A valine on an exposed edge strand lay at the centre of the site on the target, a bacterial sigma 54 modulation protein / S30EA ribosomal protein. All structures and binding outcomes here came from computation, not measurement.

Target sequence: MKVQLNTDKNVQADESLVNHAQEALETALGRFGDQILRVEVHVSDVNGGKSGDNDKHCTMEARVENRPPVVASHDADTVRAAVTGAARKLQRVLDSSFGKLGA

Starting minibinder, 86 residues: MIFRIIVKVPDPKNPKKFLPDVPPEMILVDVDDDLSPEEIRRDYKELTLFAMSAKYGISEKELAEFWREAIKSSKENKENNPYLNL

Here is the predicted structure of the unmutated complex.
Amino acid sequence: MKVQLNTDKNVQADESLVNHAQEALETALGRFGDQILRVEVHVSDVNGGKSGDNDKHCTMEARVENRPPVVASHDADTVRAAVTGAARKLQRVLDSSFGKLGA
Amino acid sequence: MIFRIIVKVPDPKNPKKFLPDVPPEMILVDVDDDLSPEEIRRDYKELTLFAMSAKYGISEKELAEFWREAIKSSKENKENNPYLNL
């Protein structure tokens, strides 16, 4: 699964964070296989954007073969938790979009 | 809540204009429904701007000026959608 990670200046993007995002997305989206073409991930620290203590914000866009892209976000106290939460939200949307296939 | 958002494709050279020869594109945006109405509107806007910015290379700040003109949306109820307000 191809994952692209971007951050704002308040969040350090390093290999550890990229690996975590890849693991979280494989856990959440791996069942969809090669239908997931790419996931764009943006992580930021938005002290004035959302609410108080949950100031790490992760937004994700999943590009899916022959389907509309899916976008979700999650706020958490840590970057890693924000990433995991956003990946799970993508899973829920994709389950809803594909969930009637298995019947 | 999952919104099906139809987005007119912005012209990268003049973002407030749309490319008439390019079909509109669909984006699925998931917004938590446990939020206040103001928070739902905020997340809806943020997710839509993120998707358009990532896709078209236009800053979210610039998109914020015209994004509502670029979109149509619908809300799905659960997996049974005979009651969609379209």
């Amino acid at each position: 699964m191809k994952v692209q990670l971007n951050t704002d200046k308040n969040v350090q993007a390093d290999e550890s964070l990229v690996n975590h995002a890849q693991e979280a997305l494989e856990t959440a989206l791996g069942r969809f296989g090669d239908q997931i073409l790419r996931v764009e991930v943006h992580v930021s620290d938005v002290n004035g954007g959302k609410s108080g203590d949950n100031d790490k914000h992760c937004t994700m866009e999943a590009r899916v073969e022959n389907r509309p892209p899916v976008v979700a976000s999650h706020d958490a106290d840590t970057v890693r938790a924000a990433v995991t939460g956003a990946a799970r939200k993508l899973q829920r949307v994709l389950d809803s979009s594909f969930g009637k296939l298995g019947a | 809540m999952i919104f099906r958002i139809i987005v007119k494709v912005p012209d990268p050279k003049n973002p407030k204009k749309f490319l008439p020869d390019v079909p509109p594109e669909m984006i699925l945006v998931d917004v938590d429904d446990d939020l206040s109405p103001e928070e739902i509107r905020r997340d809806y806007k943020e997710l839509t701007l993120f998707a358009m910015s990532a896709k078209y290379g236009i800053s979210e700040k610039e998109l914020a000026e015209f994004w509502r003109e670029a979109i149509k949306s619908s809300k799905e109820n659960k997996e049974n959608n005979p009651y969609l307000n379209l």

That valine was target Val71. The binder's second strand paired with the backbone around it, while the binder's first helix lay across the target's sheet. Each round edited the template, meaning the best design so far, initially the starting minibinder.

## Round 1: Ala54Arg/Ala70Ile

Binder Ala54, in the first helix, rested against target Glu40; Ala70, in the second, had no lasting target contact. The pair was predicted to strengthen binding greatly and entered the template. Arg54 stayed against Glu40 and added a backbone hydrogen bond with target Arg63, while Ile70 made no steady contact. A positive charge beside a carboxylate was a plausible reason, though neither edit was tested alone.

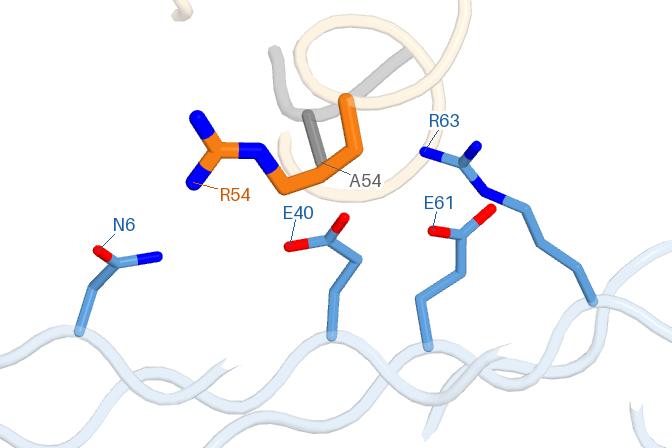
Ala54Arg, with the old side chain gray, the new one orange, and target Asn6, Glu40, Glu61 and Arg63 blue. The close-ups each come from a single predicted structure, whose polar contacts are dashed; the description keeps to bonds found in a majority of the models.

## Round 2: Asp30Tyr

On the binder's second strand, Asp30 paired with the target's Val71 backbone, touched Val93 and formed a salt bridge with Arg92. Tyrosine was predicted to strengthen binding and was carried forward. It kept the pairing, lay against target Lys89, Arg92 and Val93, and hydrogen-bonded to Arg92. Covering the hydrocarbon parts of these helix residues with a ring probably outweighed the lost salt bridge.

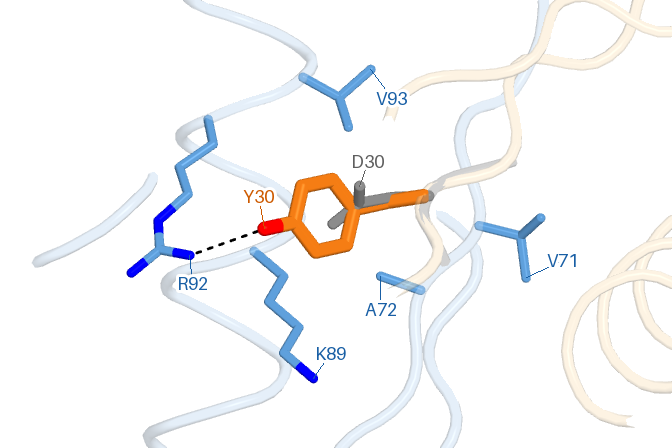
Asp30Tyr among target Val71, Lys89, Arg92 and Val93.

## Round 3: Arg42Leu/Phe50His

In the binder's first helix, Arg42 had no steady partner, and Phe50 covered target His42, Thr59 and Glu61. These edits were predicted to weaken binding and were dropped. His50 retained His42 and Thr59 but lost Glu61, and Leu42 gained nothing. The smaller, more polar ring may have covered the sheet less well.

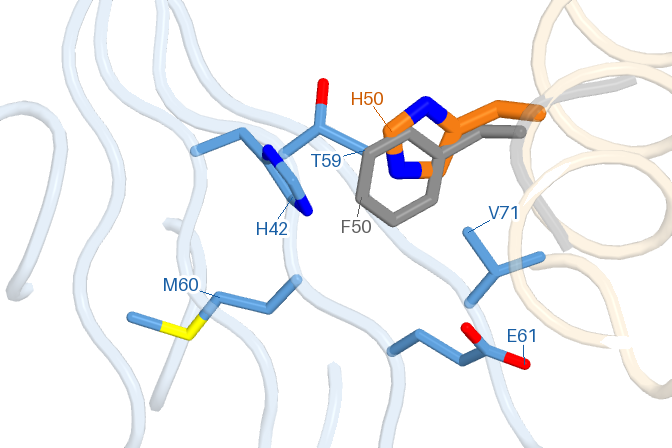
Phe50His over target His42, Thr59 and Glu61.

## Round 4: Val29Leu

Binder Val29, on the second strand, touched target Val71. Leucine left predicted binding about the same, so the template kept valine. Leu29 met that same residue, suggesting that its extra carbon found little more to bury.

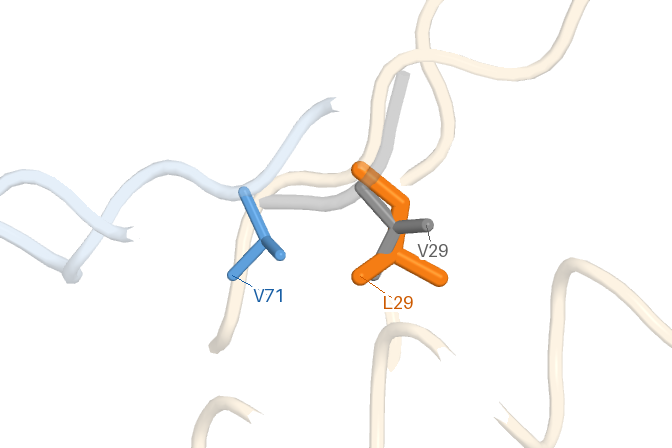
Val29Leu beside target Val71.

## Round 5: Tyr30His/Asp32Glu/Arg54His

Binder Tyr30 lay along the target helix, while loop residue Asp32 and Arg54 formed salt bridges with target Lys89 and Glu40, respectively. A large weakening of binding was predicted, and the template stood. His30 touched target Ala72 but lost Arg92, Glu32 kept its bridge, and His54 met Glu40 without one. His54 also made a backbone hydrogen bond with target Arg63, and binder Ala51 reached target Glu61. The interactions given up by the histidines seemed the likeliest cost.

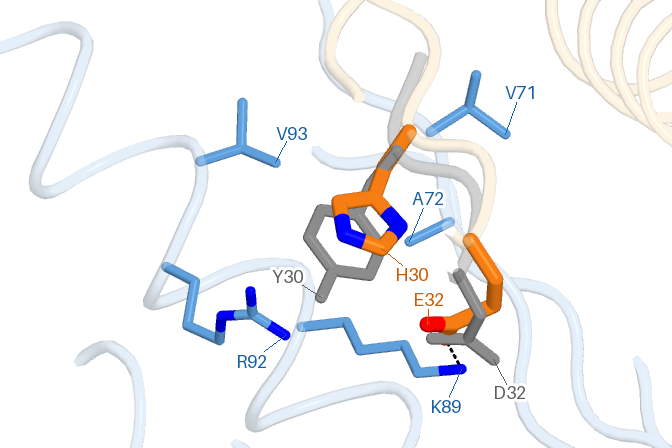
Tyr30His/Asp32Glu with target Ala72, Lys89, Arg92 and Val93.

## Round 6: Leu28Phe/Glu39Tyr

Leu28, on the binder's second strand, paired with the backbone of target Pro69 and Val71 and nestled among Pro68, Val70 and Val93. Binder Glu39, in the first helix, had no regular contact. The edits were predicted to weaken binding sharply and were set aside. Phe28 kept leucine's contacts and added target Ser97; Tyr39 found none. The contacts did not explain the loss, although a rigid ring may have fitted poorly between strand and helix.

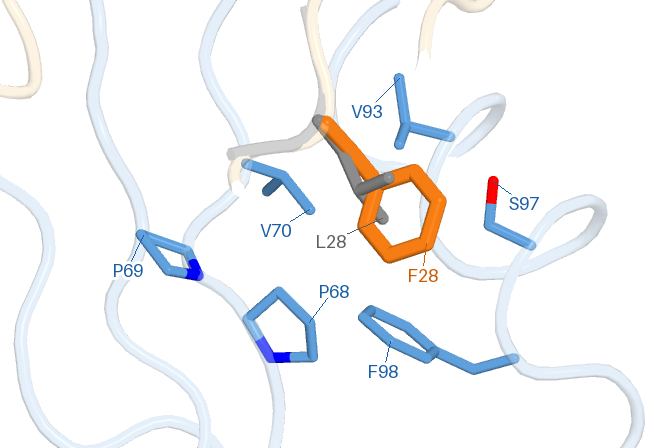
Leu28Phe among target Pro68, Val70, Val93 and Ser97.

## Round 7: Arg42Glu

Binder Arg42 had no persistent contact with the target. Reversing its charge made little difference to predicted binding, and arginine stayed. Glu42 also lacked a partner, as expected for a position outside the interface.

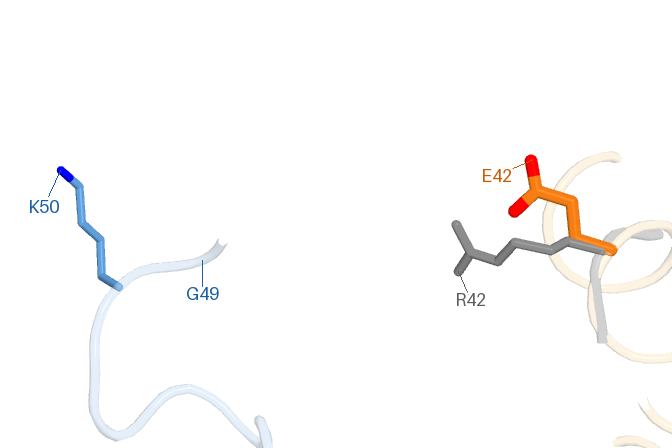
Arg42Glu, shown with target Gly49 and Lys50.

## Round 8: Met26Glu/Leu28Phe/Leu47Val

On the binder's second strand, Met26 touched target Pro68 and Leu28 filled the neighbouring hydrophobic patch; Leu47, in its first helix, met target Val71 and Ala72. The combination was predicted to weaken binding severely and was discarded. No reliable pose emerged, so new contacts could not be read. Reshaping strand and helix contacts together may have been too disruptive.

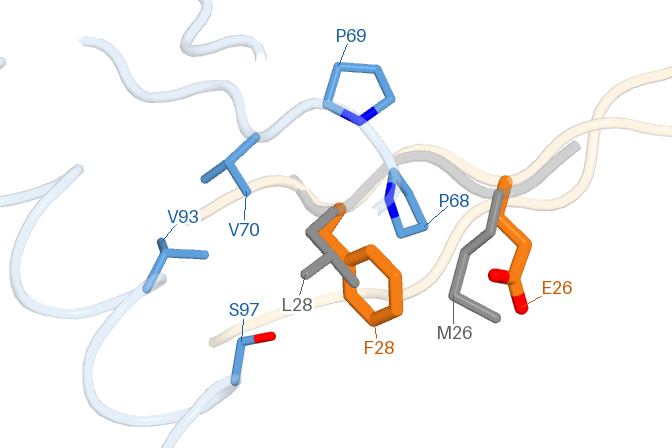
Met26Glu/Leu28Phe with target Pro68, Pro69, Val70 and Val93.

## Round 9: Glu39Arg/Leu47Trp

Binder Glu39 lacked a steady partner, whereas Leu47 sat on target Val71 and Ala72. Predicted binding weakened greatly, leaving the template unchanged. The binder could not be placed with confidence. Tryptophan was perhaps too bulky for the space between the binder's helix and the target's strand, though its effect was not isolated.

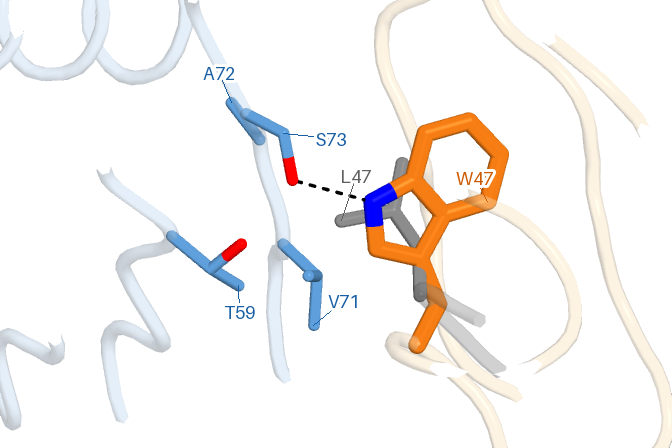
Leu47Trp with target Thr59, Val71, Ala72 and Ser73.

## Round 10: Asp32Glu/Ala51Leu/Lys55Glu

Binder Asp32 bridged to target Lys89; in the binder's first helix, Ala51 touched target Val71 and Lys55 grazed target Pro69. Together the edits were predicted to weaken binding markedly, and none was kept. The modelled arrangement was too uncertain to interpret. Glu32 had preserved the bridge in round 5, so crowding by Leu51 or the charge reversal at 55 seemed likelier causes.

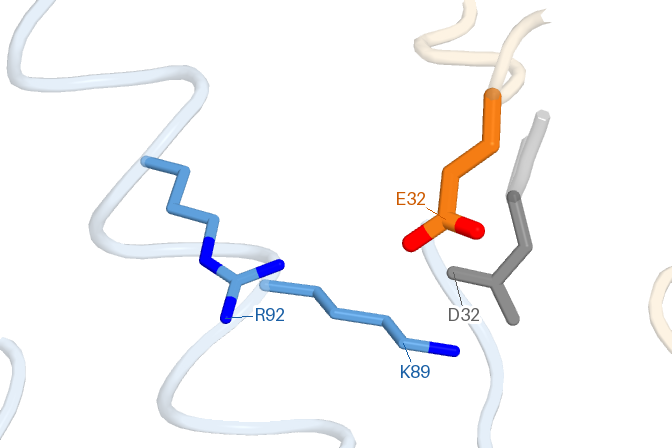
Asp32Glu with target Lys89 and Arg92, the variant overlaid on the template's pose.

## Round 11: Ala51Val

The methyl group of binder Ala51 faced target Val71. With valine, predicted binding was essentially unchanged, and the template retained alanine. Val51 reached target Glu61 as well as Val71. There appeared to be room for a small branched side chain, but filling it brought no clear benefit here.

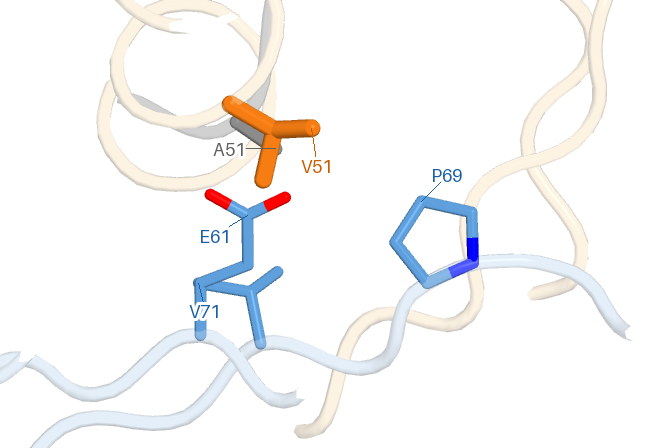
Ala51Val near target Glu61, Pro69 and Val71.

## Round 12: Leu28Glu/Arg54Tyr

Binder Leu28 joined the strand pairing and touched target Pro68, Val70 and Val93, while Arg54 bridged to target Glu40. This pair was predicted to weaken binding substantially and was not retained. The binder shifted: Glu28 lost the backbone pairing and touched only Pro68, and Tyr54 lay against target Arg63 and Pro69. The cost of burying a carboxylate, together with the lost salt bridge, could have driven the move.

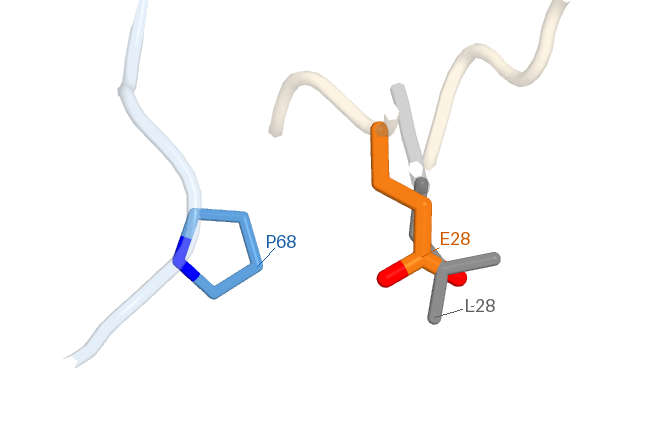
Leu28Glu beside target Pro68, with the old binder overlaid on the new pose.

## Round 13: Leu28Phe/Arg42Asp/Arg54His

In the template, Leu28 occupied the patch around target Val70, Arg42 had no stable contact, and Arg54 paired with target Glu40. Much weaker binding was predicted, so the template held. No trustworthy pose was obtained. Phe28 and His54 had each appeared in earlier weakened variants, making them suspects, although always in company with other edits.

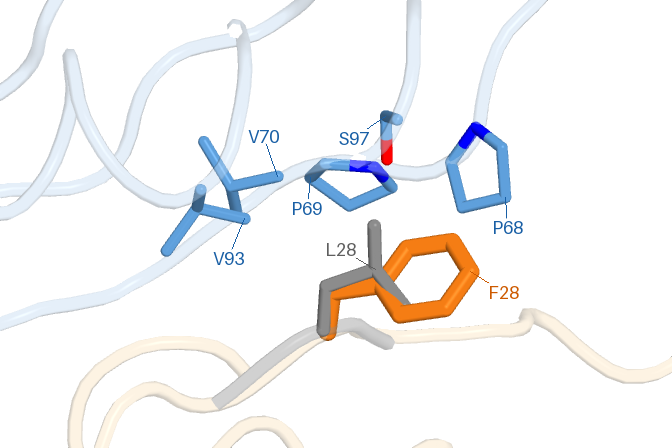
Leu28Phe with target Pro68, Pro69, Val70, Val93 and Ser97.

## Round 14: Met26Val/Tyr30Val/Asp43Trp

Binder Met26 touched target Pro68, Tyr30 engaged target Lys89, Arg92 and Val93, and Asp43, in the binder's first helix, had no steady partner. The set was predicted to weaken binding greatly and was dropped. Val26 still met Pro68, and Trp43 reached target His57. Val30 kept the backbone pairing and touched target Ala72 and Val93 but lost Lys89 and Arg92, while binder Leu28 slipped off Val93. Poorer coverage of the target helix probably mattered most.

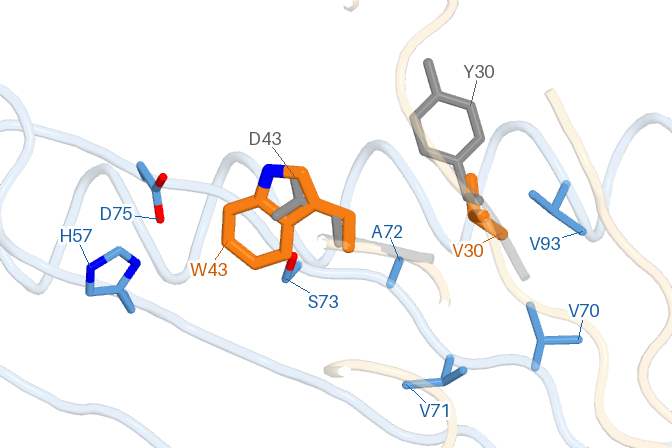
Tyr30Val/Asp43Trp with target His57, Val71, Ala72 and Val93.

## Round 15: Ile2Val/Phe50Ser

Ile2, on the binder's first strand, leaned on target Val93, and Phe50 spanned target His42, Thr59 and Glu61. Shrinking both was predicted to weaken binding heavily, and neither edit survived. The complex had no dependable geometry. Serine removed far more nonpolar surface than valine did, so the missing ring was the more plausible cause.

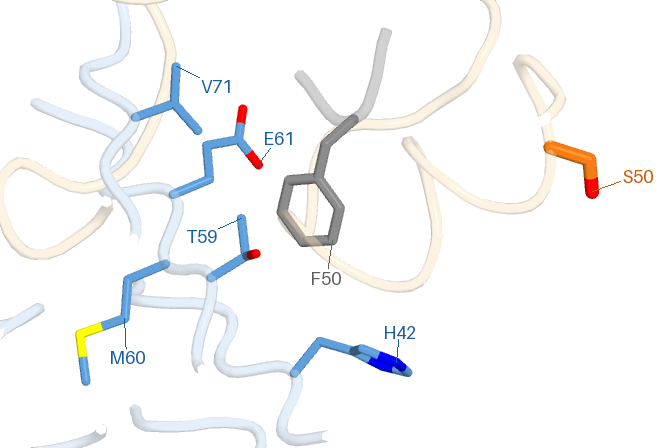
Phe50Ser with target His42, Thr59 and Glu61, the variant overlaid on the template's pose.

## Round 16: Lys17Glu/Met26Glu/Ala51Val

Lys17, in a binder loop, made no sustained contact; Met26 and Ala51 touched target Pro68 and Val71, respectively. The three edits were predicted to strengthen binding greatly, and all entered the template. Glu17 remained without a partner, Glu26 stayed on Pro68, and Val51 again added target Glu61. Since Ala51Val alone had changed little, the gain apparently required one or both glutamates, perhaps together with valine. Longer-range electrostatics may have contributed, but the contacts did not explain the size of the effect.

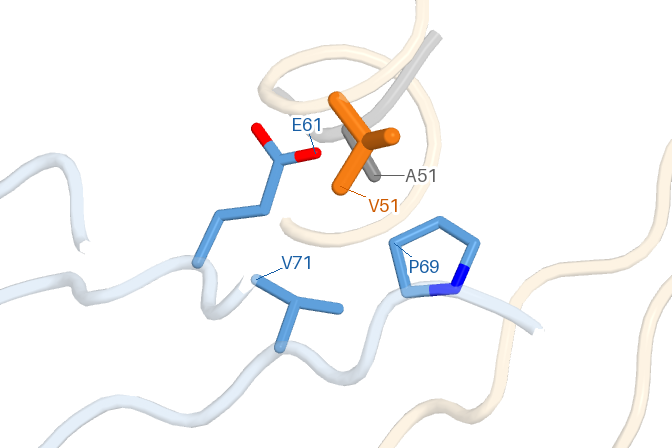
Ala51Val with target Glu61, Pro69 and Val71.

## Round 17: Arg54Lys

In this template, binder Arg54 only brushed target Glu40, His42 and Arg63. Lysine was predicted to leave binding much as it was, so arginine remained. Lys54 skimmed target Asn6, Glu61 and Arg63. A flexible positive side chain near the target's glutamates seemed sufficient, without a fixed partner.

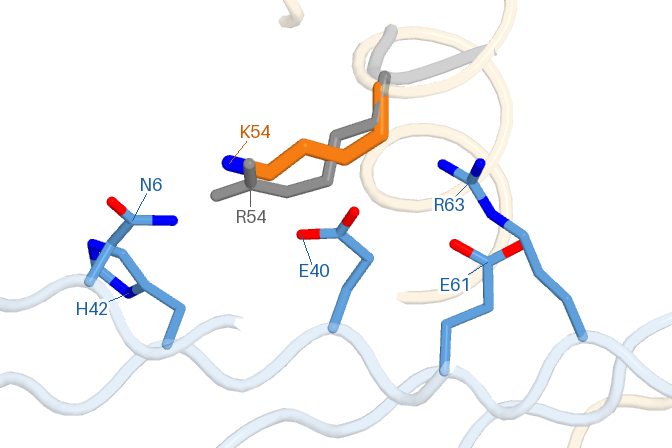
Arg54Lys among target Asn6, Glu40, His42, Glu61 and Arg63.

## Round 18: Glu26Gln/Leu47Met

Binder Glu26 rested on target Pro68, and Leu47 on target Val71 and Ala72. These edits were predicted to weaken binding sharply and were not adopted. Gln26 kept its contact, and Met47 kept leucine's while adding target Ser73, so the contacts offered no explanation. Either the lost negative charge or methionine's greater flexibility could have been responsible.

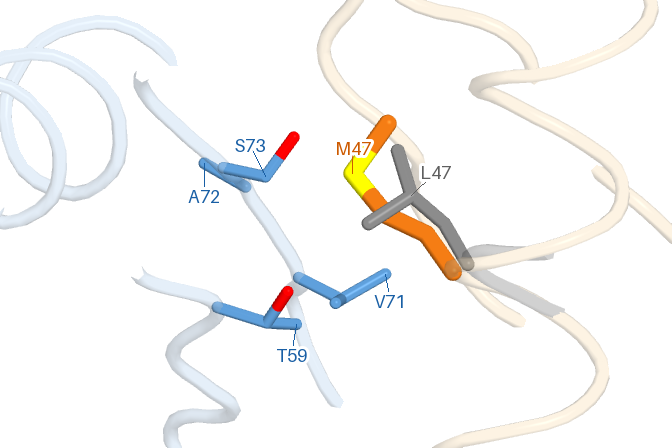
Leu47Met with target Thr59, Val71, Ala72 and Ser73.

## The best design and what the target favored

The round 16 template ranked best, with far stronger predicted binding than the start. It carried Lys17Glu/Met26Glu/Asp30Tyr/Ala51Val/Ala54Arg/Ala70Ile, and its interface was modelled with confidence.

Final sequence: MIFRIIVKVPDPKNPKEFLPDVPPEEILVYVDDDLSPEEIRRDYKELTLFVMSRKYGISEKELAEFWREIIKSSKENKENNPYLNL

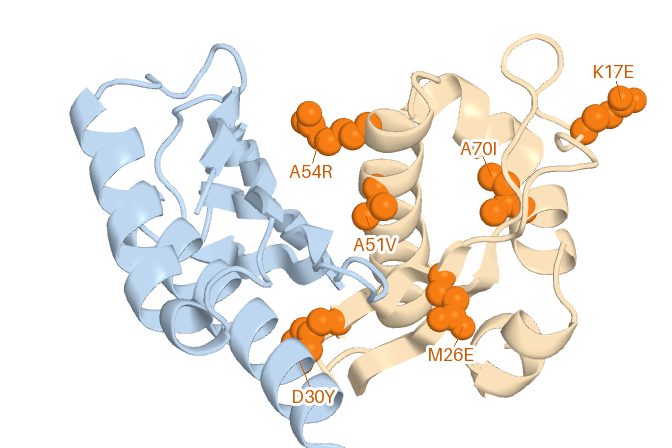
The whole final complex, with the target pale blue, the binder pale orange, and side chains that differ from the start as orange spheres.

The predictions favored a binder strand paired, through positions 28 and 30, with the backbone of target Pro69 and Val71. Leucine suited binder position 28, against target Val70 and Val93. Tyrosine suited position 30, along target Lys89, Arg92 and Val93, and gave the only gain traced to a single edit. Binder Ile2 and an acid at 32 completed the contacts with that helix, while valine or leucine served at 29.

Over the target's sheet, the predictions favored binder Leu47 and Phe50, alanine or valine at 51, and arginine or lysine at 54. Glutamates at binder positions 17 and 26 were favored as a set with Val51.

The binder substitutions to avoid, all judged from combined edits, were phenylalanine or glutamate at 28, histidine or valine at 30, valine, methionine or tryptophan at 47, smaller polar residues at 50, leucine at 51, and histidine or tyrosine at 54. Extra contacts alone did not ensure stronger predicted binding; the size and shape of the side chains around target Val71 appeared to matter more.